# A nanobody against a TfoX N-terminal domain

A phenylalanine sits in a loop just beyond two arginines and a methionine, marking a site that mixes greasy side chains with positive charge. It belongs to the target, a TfoX N-terminal domain-containing protein from Limisphaerales. All structures and binding outcomes here are computational predictions, not experimental measurements.

Target sequence: MADGSFSQFVREQLDGLPGIAFRRMFGGEGLYLGETFFGILHRGRLYFKTDAASRPDYEAAGMGPFQPNARQCLPAYREVPAAVLEDAAQLSTWAMRAAQCHPQSKAKRSARRRPRR

Starting nanobody: DVQLVESGGGLVQPGGSLRLSCAYSGSILRNGQMDWYRQAPGKERELVAGILTIDPDYADSTNYADSVKGRFTISRDSAKNTVYLQMNSLKPEDTAVYYCNARIDNDRVKGNYWGQGTQVTVSS

Predicted complex (target, then binder):
């Protein structure tokens, strides 16, 4: 399937977001709000950054993690549900929430950091 | 233009440890797939460990071959432009030439790059 058609659809859905930018990566595109990386377009699918607060909404919709290949899995990035993708206002809301998340891509640091007082 | 230089190989006894380094140049810091592969004589090159970096500070995902899980750790120090492979509890079957590989496709750099390899020998 042509990834260019899906990319154009996503661009149109997010056109109203100030500071939205798409930059090339890994046979797809990275999505930015300003300088904040928050999303991935890859092989006709859209993934947003999640954190502990937002990920359950993706899981409840049955959405899995971004797997760019058979070996790599980025659990912090989850596929955007079709219902959200098809509603530009909802998609923009979810995109802004994703831009506020801190990714858990540093799995070696999943243990809680001890605060210094 | 991206160059990869491996170091840290050598001769070690079973049960020992080594840390391999892959120093890289160029603008691959923001996103890229960095992997360690190894090749023993007469065998195909095989993936050992990989790290995928998307976000400049936190966008990573690691993966390991089953044969090295729990013993090897891949990591990245972006300030030093270096990817590491910490190899613990080494076994004779880990003997191989280890290669660093980078796959990069961003606005500044596109390519698939290999280092020249570093020999690791595990023998008593």
């Amino acid at each position: 399937m042509a990834d260019g058609s899906f990319s154009q659809f996503v661009r149109e859905q997010l056109d109203g977001l100030p500071g939205i930018a798409f930059r090339r990566m890994f046979g797809g595109e990275g999505l930015y709000l300003g300088e904040t990386f928050f999303g991935i377009l890859h092989r006709g699918r859209l993934y947003f950054k999640t954190d502990a607060a937002s990920r359950p909404d993706y899981e409840a919709a049955g959405m899995g993690p971004f797997q760019p290949n058979a070996r790599q899995c980025l659990p912090a990035y989850r596929e955007v549900p079709a219902a959200v993708l098809e509603d530009a206002a909802q998609l923009s809301t979810w995109a802004m929430r994703a831009a506020q998340c801190h990714p858990q891509s540093k799995a070696k640091r999943s243990a809680r950091r001890r605060p210094r007082r | 233009d991206v160059q990869l230089v491996e170091s840290g190989g050598g001769l070690v006894q079973p049960g020992g440890s080594l840390r391999l380094s892959c120093a890289y140049s160029g603008s691959i810091l923001r996103n890229g797939q960095m992997d360690w592969y190894r090749q023993a004589p007469g065998k195909e090159r095989e993936l050992v460990a990989g790290i995928l970096t998307i976000d400049p500070d936190y966008a990573d995902s690691t993966n390991y071959a089953d044969s090295v899980k729990g013993r090897f750790t891949i990591s990245r120090d972006s300030a030093k432009n270096t990817v590491y492979l910490q190899m613990n509890s080494l076994k004779p079957e880990d003997t191989a030439v280890y290669y660093c590989n980078a796959r990069i496709d961003n606005d500044r750099v596109k390519g698939n790059y290999w280092g020249q390899g570093t020999q690791v020998t595990v023998s008593s």

Numbering runs sequentially along each chain, not by an antibody scheme. Every swap is in the binder, and each mutant is compared with the template, the best design so far.

## 1. R103F/D107I

In CDR3, Arg103 lies near the like-charged target Arg71, and Asp107 hydrogen-bonds to the backbone of target Arg24. The mutant ranks lower and cannot be placed reliably. Losing the aspartate's bond may outweigh any relief of repulsion, though the two swaps cannot be separated.

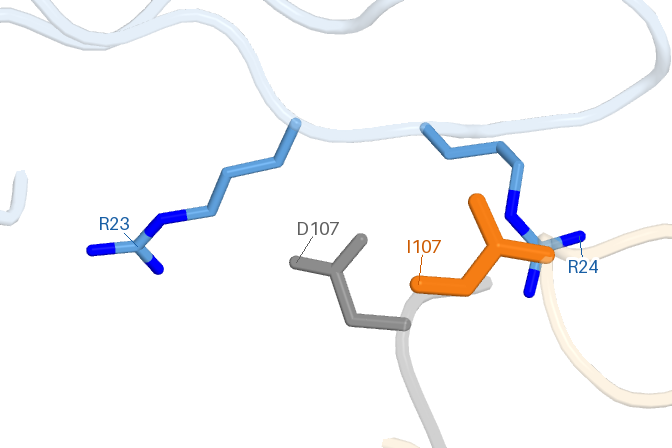
D107I laid onto the earlier pose near target Arg23 and Arg24, with the old side chain gray, the new one orange and the target's residues blue. Throughout, dashed lines are the polar contacts of just the one model drawn; the text counts only contacts that most of the models share.

## 2. L52F/R108Y

Leu52 in CDR2 rests against target Pro68, Gln72 and Leu74, while Arg108 in CDR3 has no lasting partner. The calculation favors the pair, which becomes the template. Phe52 keeps those contacts and also reaches target Phe26, and binder Asn63 gains a hydrogen bond to target Gln72. The larger ring plausibly fills the space better, but Tyr108, though without steady contacts, may contribute too.

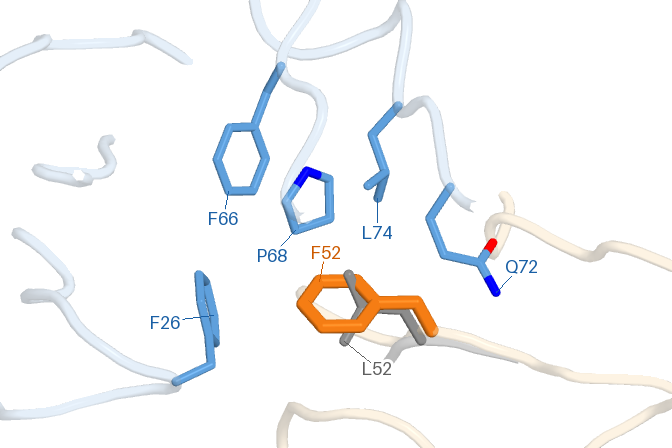
L52F among target Phe26, Phe66, Pro68, Gln72 and Leu74.

## 3. I54V

Ile54 in CDR2 nestles among target Phe26, Phe37, Ile40, Phe66, Leu74 and Tyr77. Valine gives a predicted gain and is carried forward. It keeps all these neighbors except Phe26, while binder Gln33 leaves target Gln72 and binder Asp105 loses its bond to the target Gly27 backbone. The smaller side chain may seat more comfortably, but the contacts alone do not explain the gain.

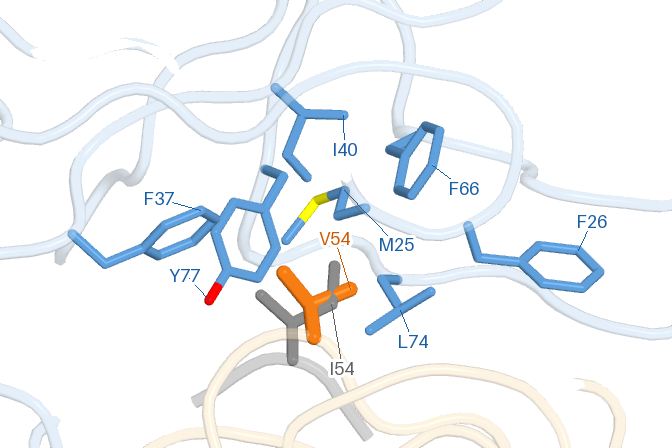
I54V surrounded by target Phe26, Phe37, Ile40, Phe66, Leu74 and Tyr77.

## 4. I51P/Y58K

In CDR2, Ile51 only grazes target Gln72, whereas Tyr58 lies against target Lys49, Ala76, Tyr77 and Pro103 and hydrogen-bonds to the Thr50 backbone. This mutant ranks far lower, with no dependable binding arrangement. Proline could distort the start of CDR2, and lysine trades a broad ring for positive charge beside target Lys49. Either could be responsible.

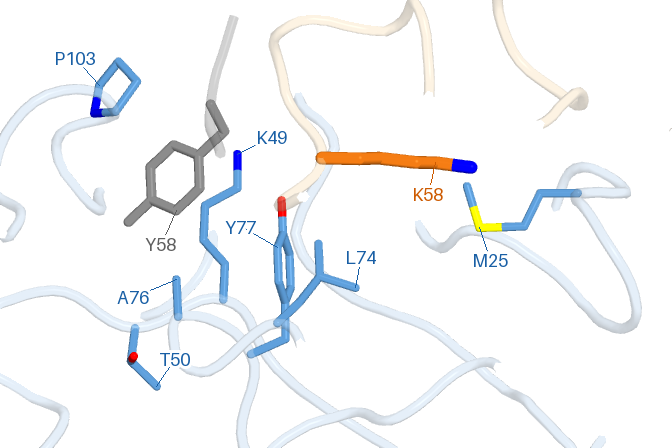
Y58K laid onto the earlier pose near target Lys49, Thr50, Ala76, Tyr77 and Pro103.

## 5. I28T

Ile28 in CDR1 makes no steady contact with the target. Threonine is inferior by the score and is dropped. It finds no partner either, although binder Asn31 gains a hydrogen bond to the target Phe26 backbone. Nothing in the contacts accounts for the loss.

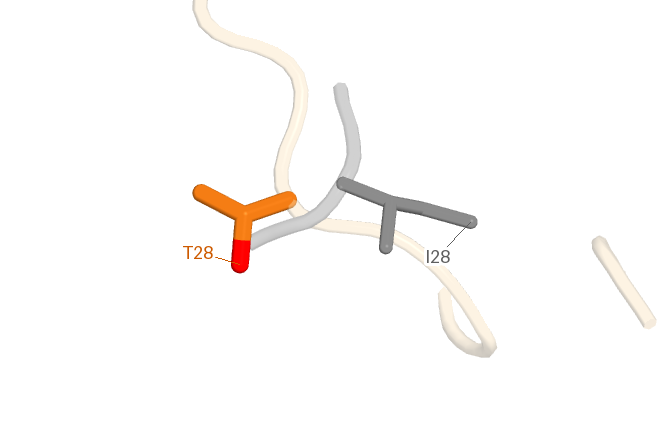
I28T, with no target residue close enough to draw.

## 6. F52T

Phe52 in CDR2 spans target Phe26, Pro68, Gln72 and Leu74. The result is a large predicted loss, and the model no longer settles on a pose. Threonine is probably too short and polar for a space that accepts leucine and phenylalanine.

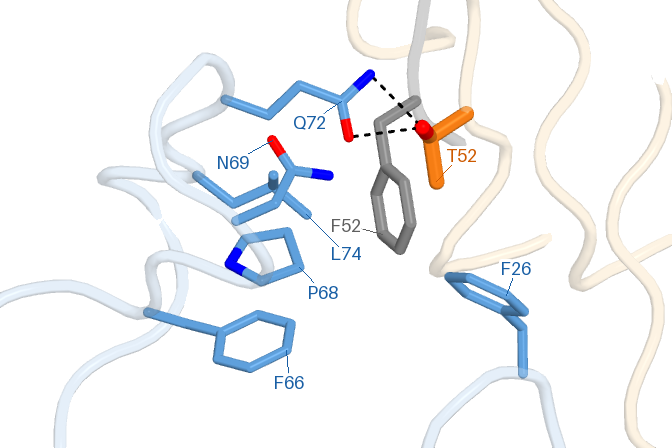
F52T near target Phe26, Phe66, Pro68, Gln72 and Leu74.

## 7. D35Q

Asp35 in CDR1 forms a salt bridge with target Arg71. Glutamine is strongly disfavored by the calculation, and the binder's placement becomes uncertain. An amide can hydrogen-bond but cannot offset the arginine's charge, which suggests that the charge pair helps anchor the complex.

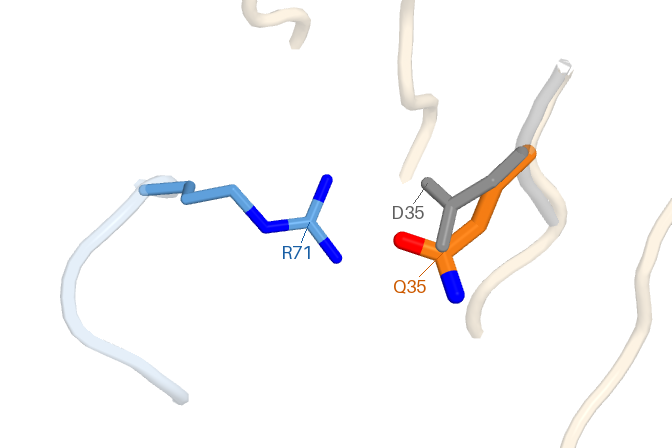
D35Q laid onto the earlier pose beside target Arg71.

## 8. D35N/Y58W

Asp35 pairs with target Arg71, and Tyr58 sits by target Lys49, Ala76, Tyr77 and Pro103 while bonding to the Thr50 backbone. The combination is predicted to be highly deleterious. Asn35 has no stable partner, and binder Asn63 loses its bond to Arg71. Trp58 reaches target Cys101 and His102 but gives up Tyr77 and the Thr50 bond. The outcome fits a need for charge at position 35, though tryptophan may share the blame.

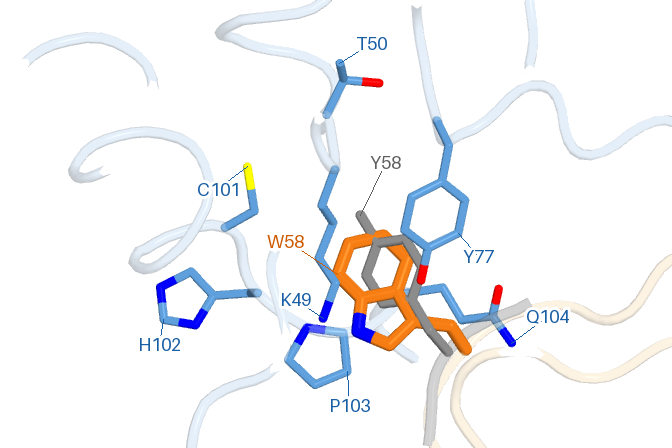
Y58W near target Lys49, Thr50, Tyr77, Cys101, His102 and Pro103.

## 9. L29F/M34K

Neither Leu29 nor Met34, both in CDR1, steadily touches the target. The mutant ranks higher and becomes the template. The new side chains also lack regular contacts, and binder Tyr58 loses touch with target Tyr77. An effect on loop shape is conceivable, but the interface offers no explanation.

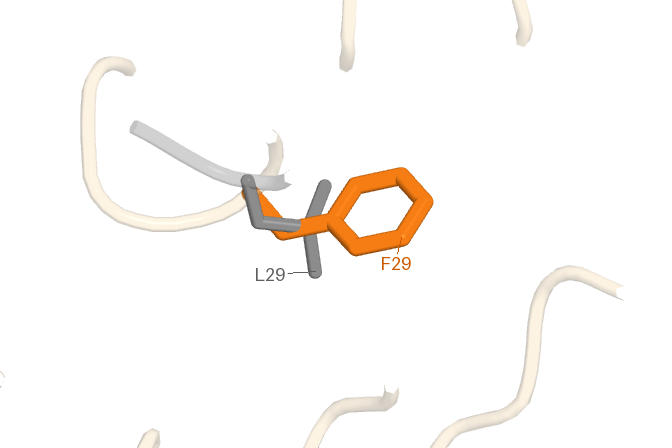
L29F, with no target residue within drawing range.

## 10. N31F/N106T

Asn31 in CDR1 leans on target Phe26, and Asn106 in CDR3 brushes target Arg24 and Met25. Together the swaps produce a predicted loss. Phe31 merely skims Phe26, and Thr106 has no consistent contact. Both positions seem to loosen their hold, so neither can be singled out.

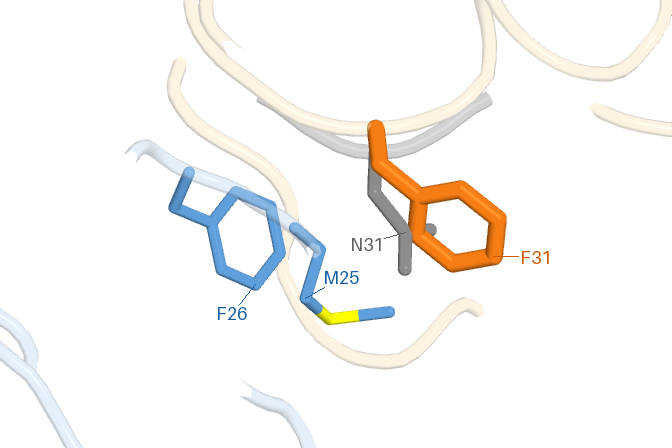
N31F beside target Met25 and Phe26.

## 11. D55L

Asp55 in CDR2 makes a salt bridge with target Lys49. Leucine is far inferior by the score. It meets target Phe37 instead, while binder Tyr58 and Asp105 lose their bonds to the backbones of target Thr50 and Phe26, respectively. New hydrophobic contacts, including binder Phe52 with target Phe66, apparently cannot replace these polar links.

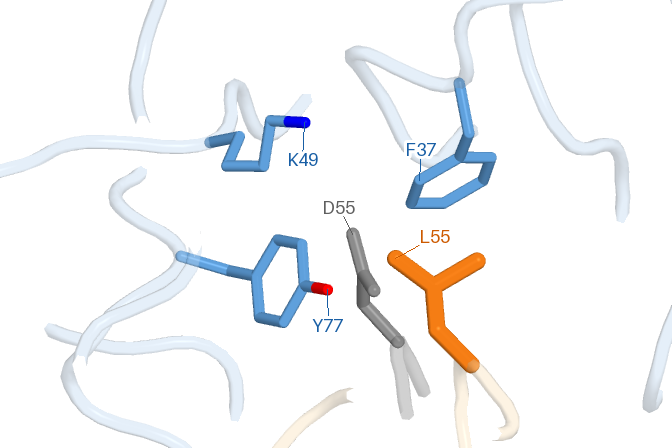
D55L near target Phe37, Lys49 and Tyr77.

## 12. D107Y

Asp107 in CDR3 lies along target Arg24 and hydrogen-bonds to its backbone. With tyrosine the design ranks much lower. The pose shifts, Tyr107 has no steady partner, and binder Asp55 loses its salt bridge to target Lys49. A small acidic residue here probably helps position the whole binder, consistent with the earlier mutant containing D107I.

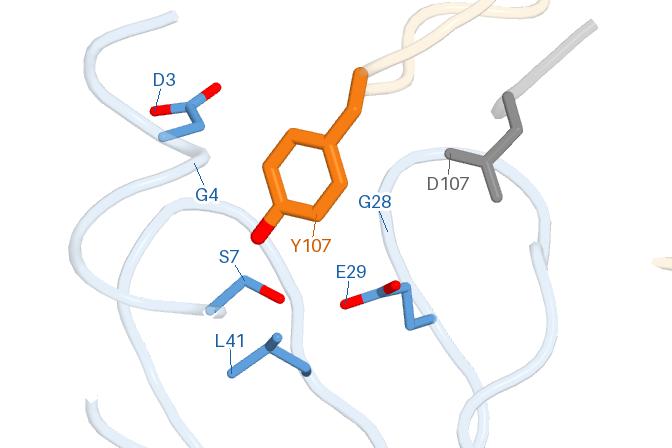
D107Y, with the old binder laid onto the new pose, near target Asp3, Gly4, Ser7, Gly28, Glu29 and Leu41.

## 13. N31F/Y58R

Asn31 contacts target Phe26, and Tyr58 contacts target Lys49, Ala76 and Pro103 as well as the Thr50 backbone. The calculation heavily disfavors this mutant. Phe31 now reaches target Met25, Gly27, Ile40 and Phe66, but Arg58 holds nothing steadily and binder Asp55 parts from Lys49. Repulsion between Arg58 and that lysine is plausible, although N31F also appears in an earlier predicted loss.

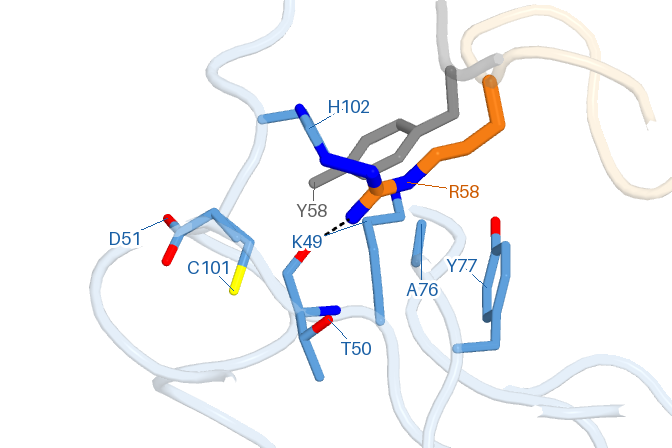
Y58R near target Lys49, Thr50, Asp51, Ala76 and Tyr77.

## 14. G50R

Gly50 in CDR2 sits at the edge of contact with target Arg71 and Gln72. Arginine brings a steep predicted loss, and no trustworthy pose emerges. It likely crowds a tight spot and puts positive charge beside Arg71.

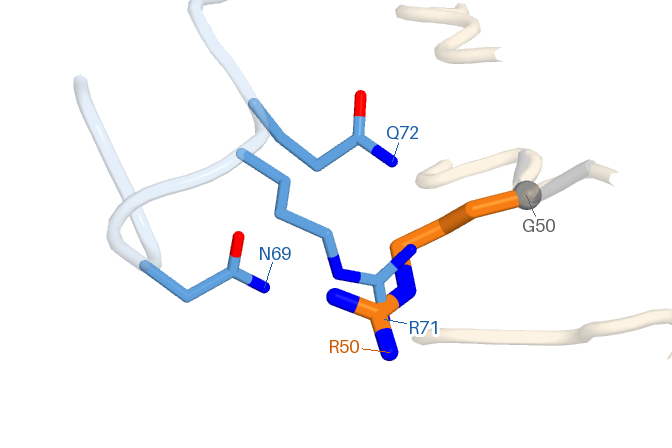
G50R laid onto the earlier pose near target Asn69, Arg71 and Gln72.

## 15. I28T

Ile28 still has no steady target contact, and the template now carries L29F/M34K. This time threonine is predicted to be beneficial and is kept. Thr28 itself remains unengaged, but binder Asn31 gains contact with target Met25, and binder Asp55 gains a backbone hydrogen bond to target Tyr77. The reversal from mutant 5 may reflect the altered CDR1 neighbors or simply variability in the calculation.

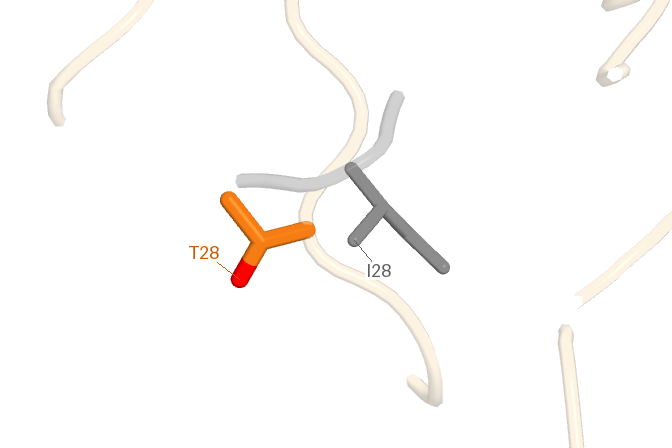
I28T, again with no target residue near enough to draw.

## 16. G32N/D55E

Gly32 in CDR1 lightly brushes target Phe26. Asp55 touches target Phe37, pairs with Lys49 and makes a backbone bond to Tyr77. The mutant ranks far below the template. Asn32 adds no contact and Glu55 keeps all three partners, but binder Val54 loses target Phe66 and binder Asp105 loses target Gly27. The longer acid or the loss of glycine's flexibility may strain the fit, though the small contact changes hardly explain so large a drop.

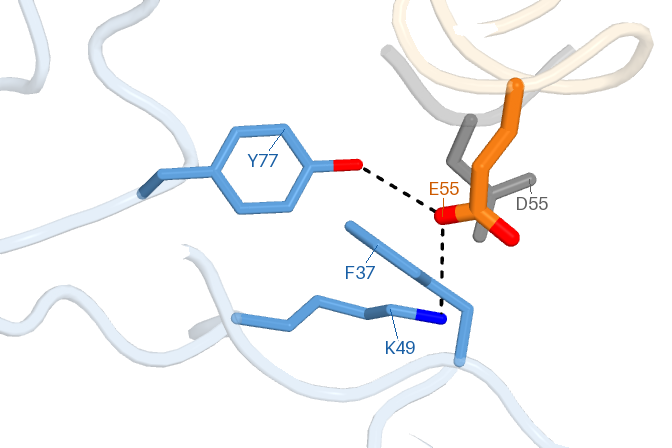
D55E near target Phe37, Lys49 and Tyr77.

## The resulting design

Mutant 15 is the overall best, carrying I28T/L29F/M34K/L52F/I54V/R108Y. It ranks far higher than the starting nanobody, and its interface is predicted with confidence.

Final sequence: DVQLVESGGGLVQPGGSLRLSCAYSGSTFRNGQKDWYRQAPGKERELVAGIFTVDPDYADSTNYADSVKGRFTISRDSAKNTVYLQMNSLKPEDTAVYYCNARIDNDYVKGNYWGQGTQVTVSS

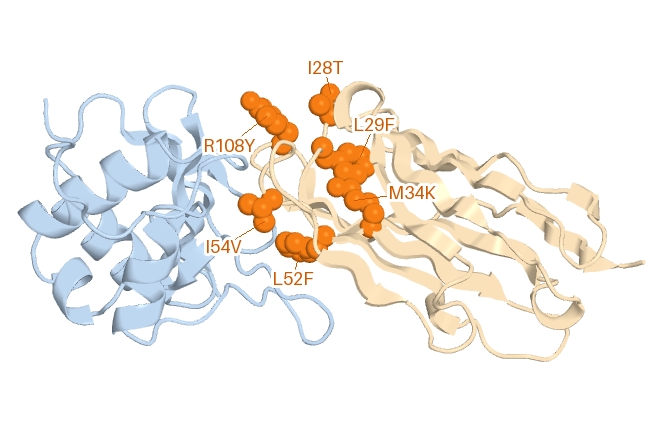
The final complex, with the target pale blue, the binder pale orange and the side chains that differ from the start as orange spheres.

## What the target wants

The predictions favor a hydrophobic center in CDR2. Binder position 52 suits a large nonpolar side chain such as phenylalanine against target Phe26, Pro68, Gln72 and Leu74. Position 54 prefers valine to isoleucine among target Phe37, Ile40, Phe66 and Tyr77. Tyrosine at 58 offers both a ring for target Lys49 and Pro103 and a hydrogen bond to the Thr50 backbone, and every mutant replacing it ranks far lower, though always with a second swap.

Around this center, the calculations favor aspartates facing the target's basic residues: binder Asp35 with Arg71, Asp55 with Lys49, and Asp107 with Arg24. Binder Asp105 also pairs with Arg24 but is never varied.

The predictions argue against neutralizing Asp35, Asp55 or Asp107, putting a small polar residue at 52, or replacing Gly50 with a bulky cation. Positive charge at 58 is also suspect. Swaps away from the interface can improve the ranking, but they need rechecking in each new template.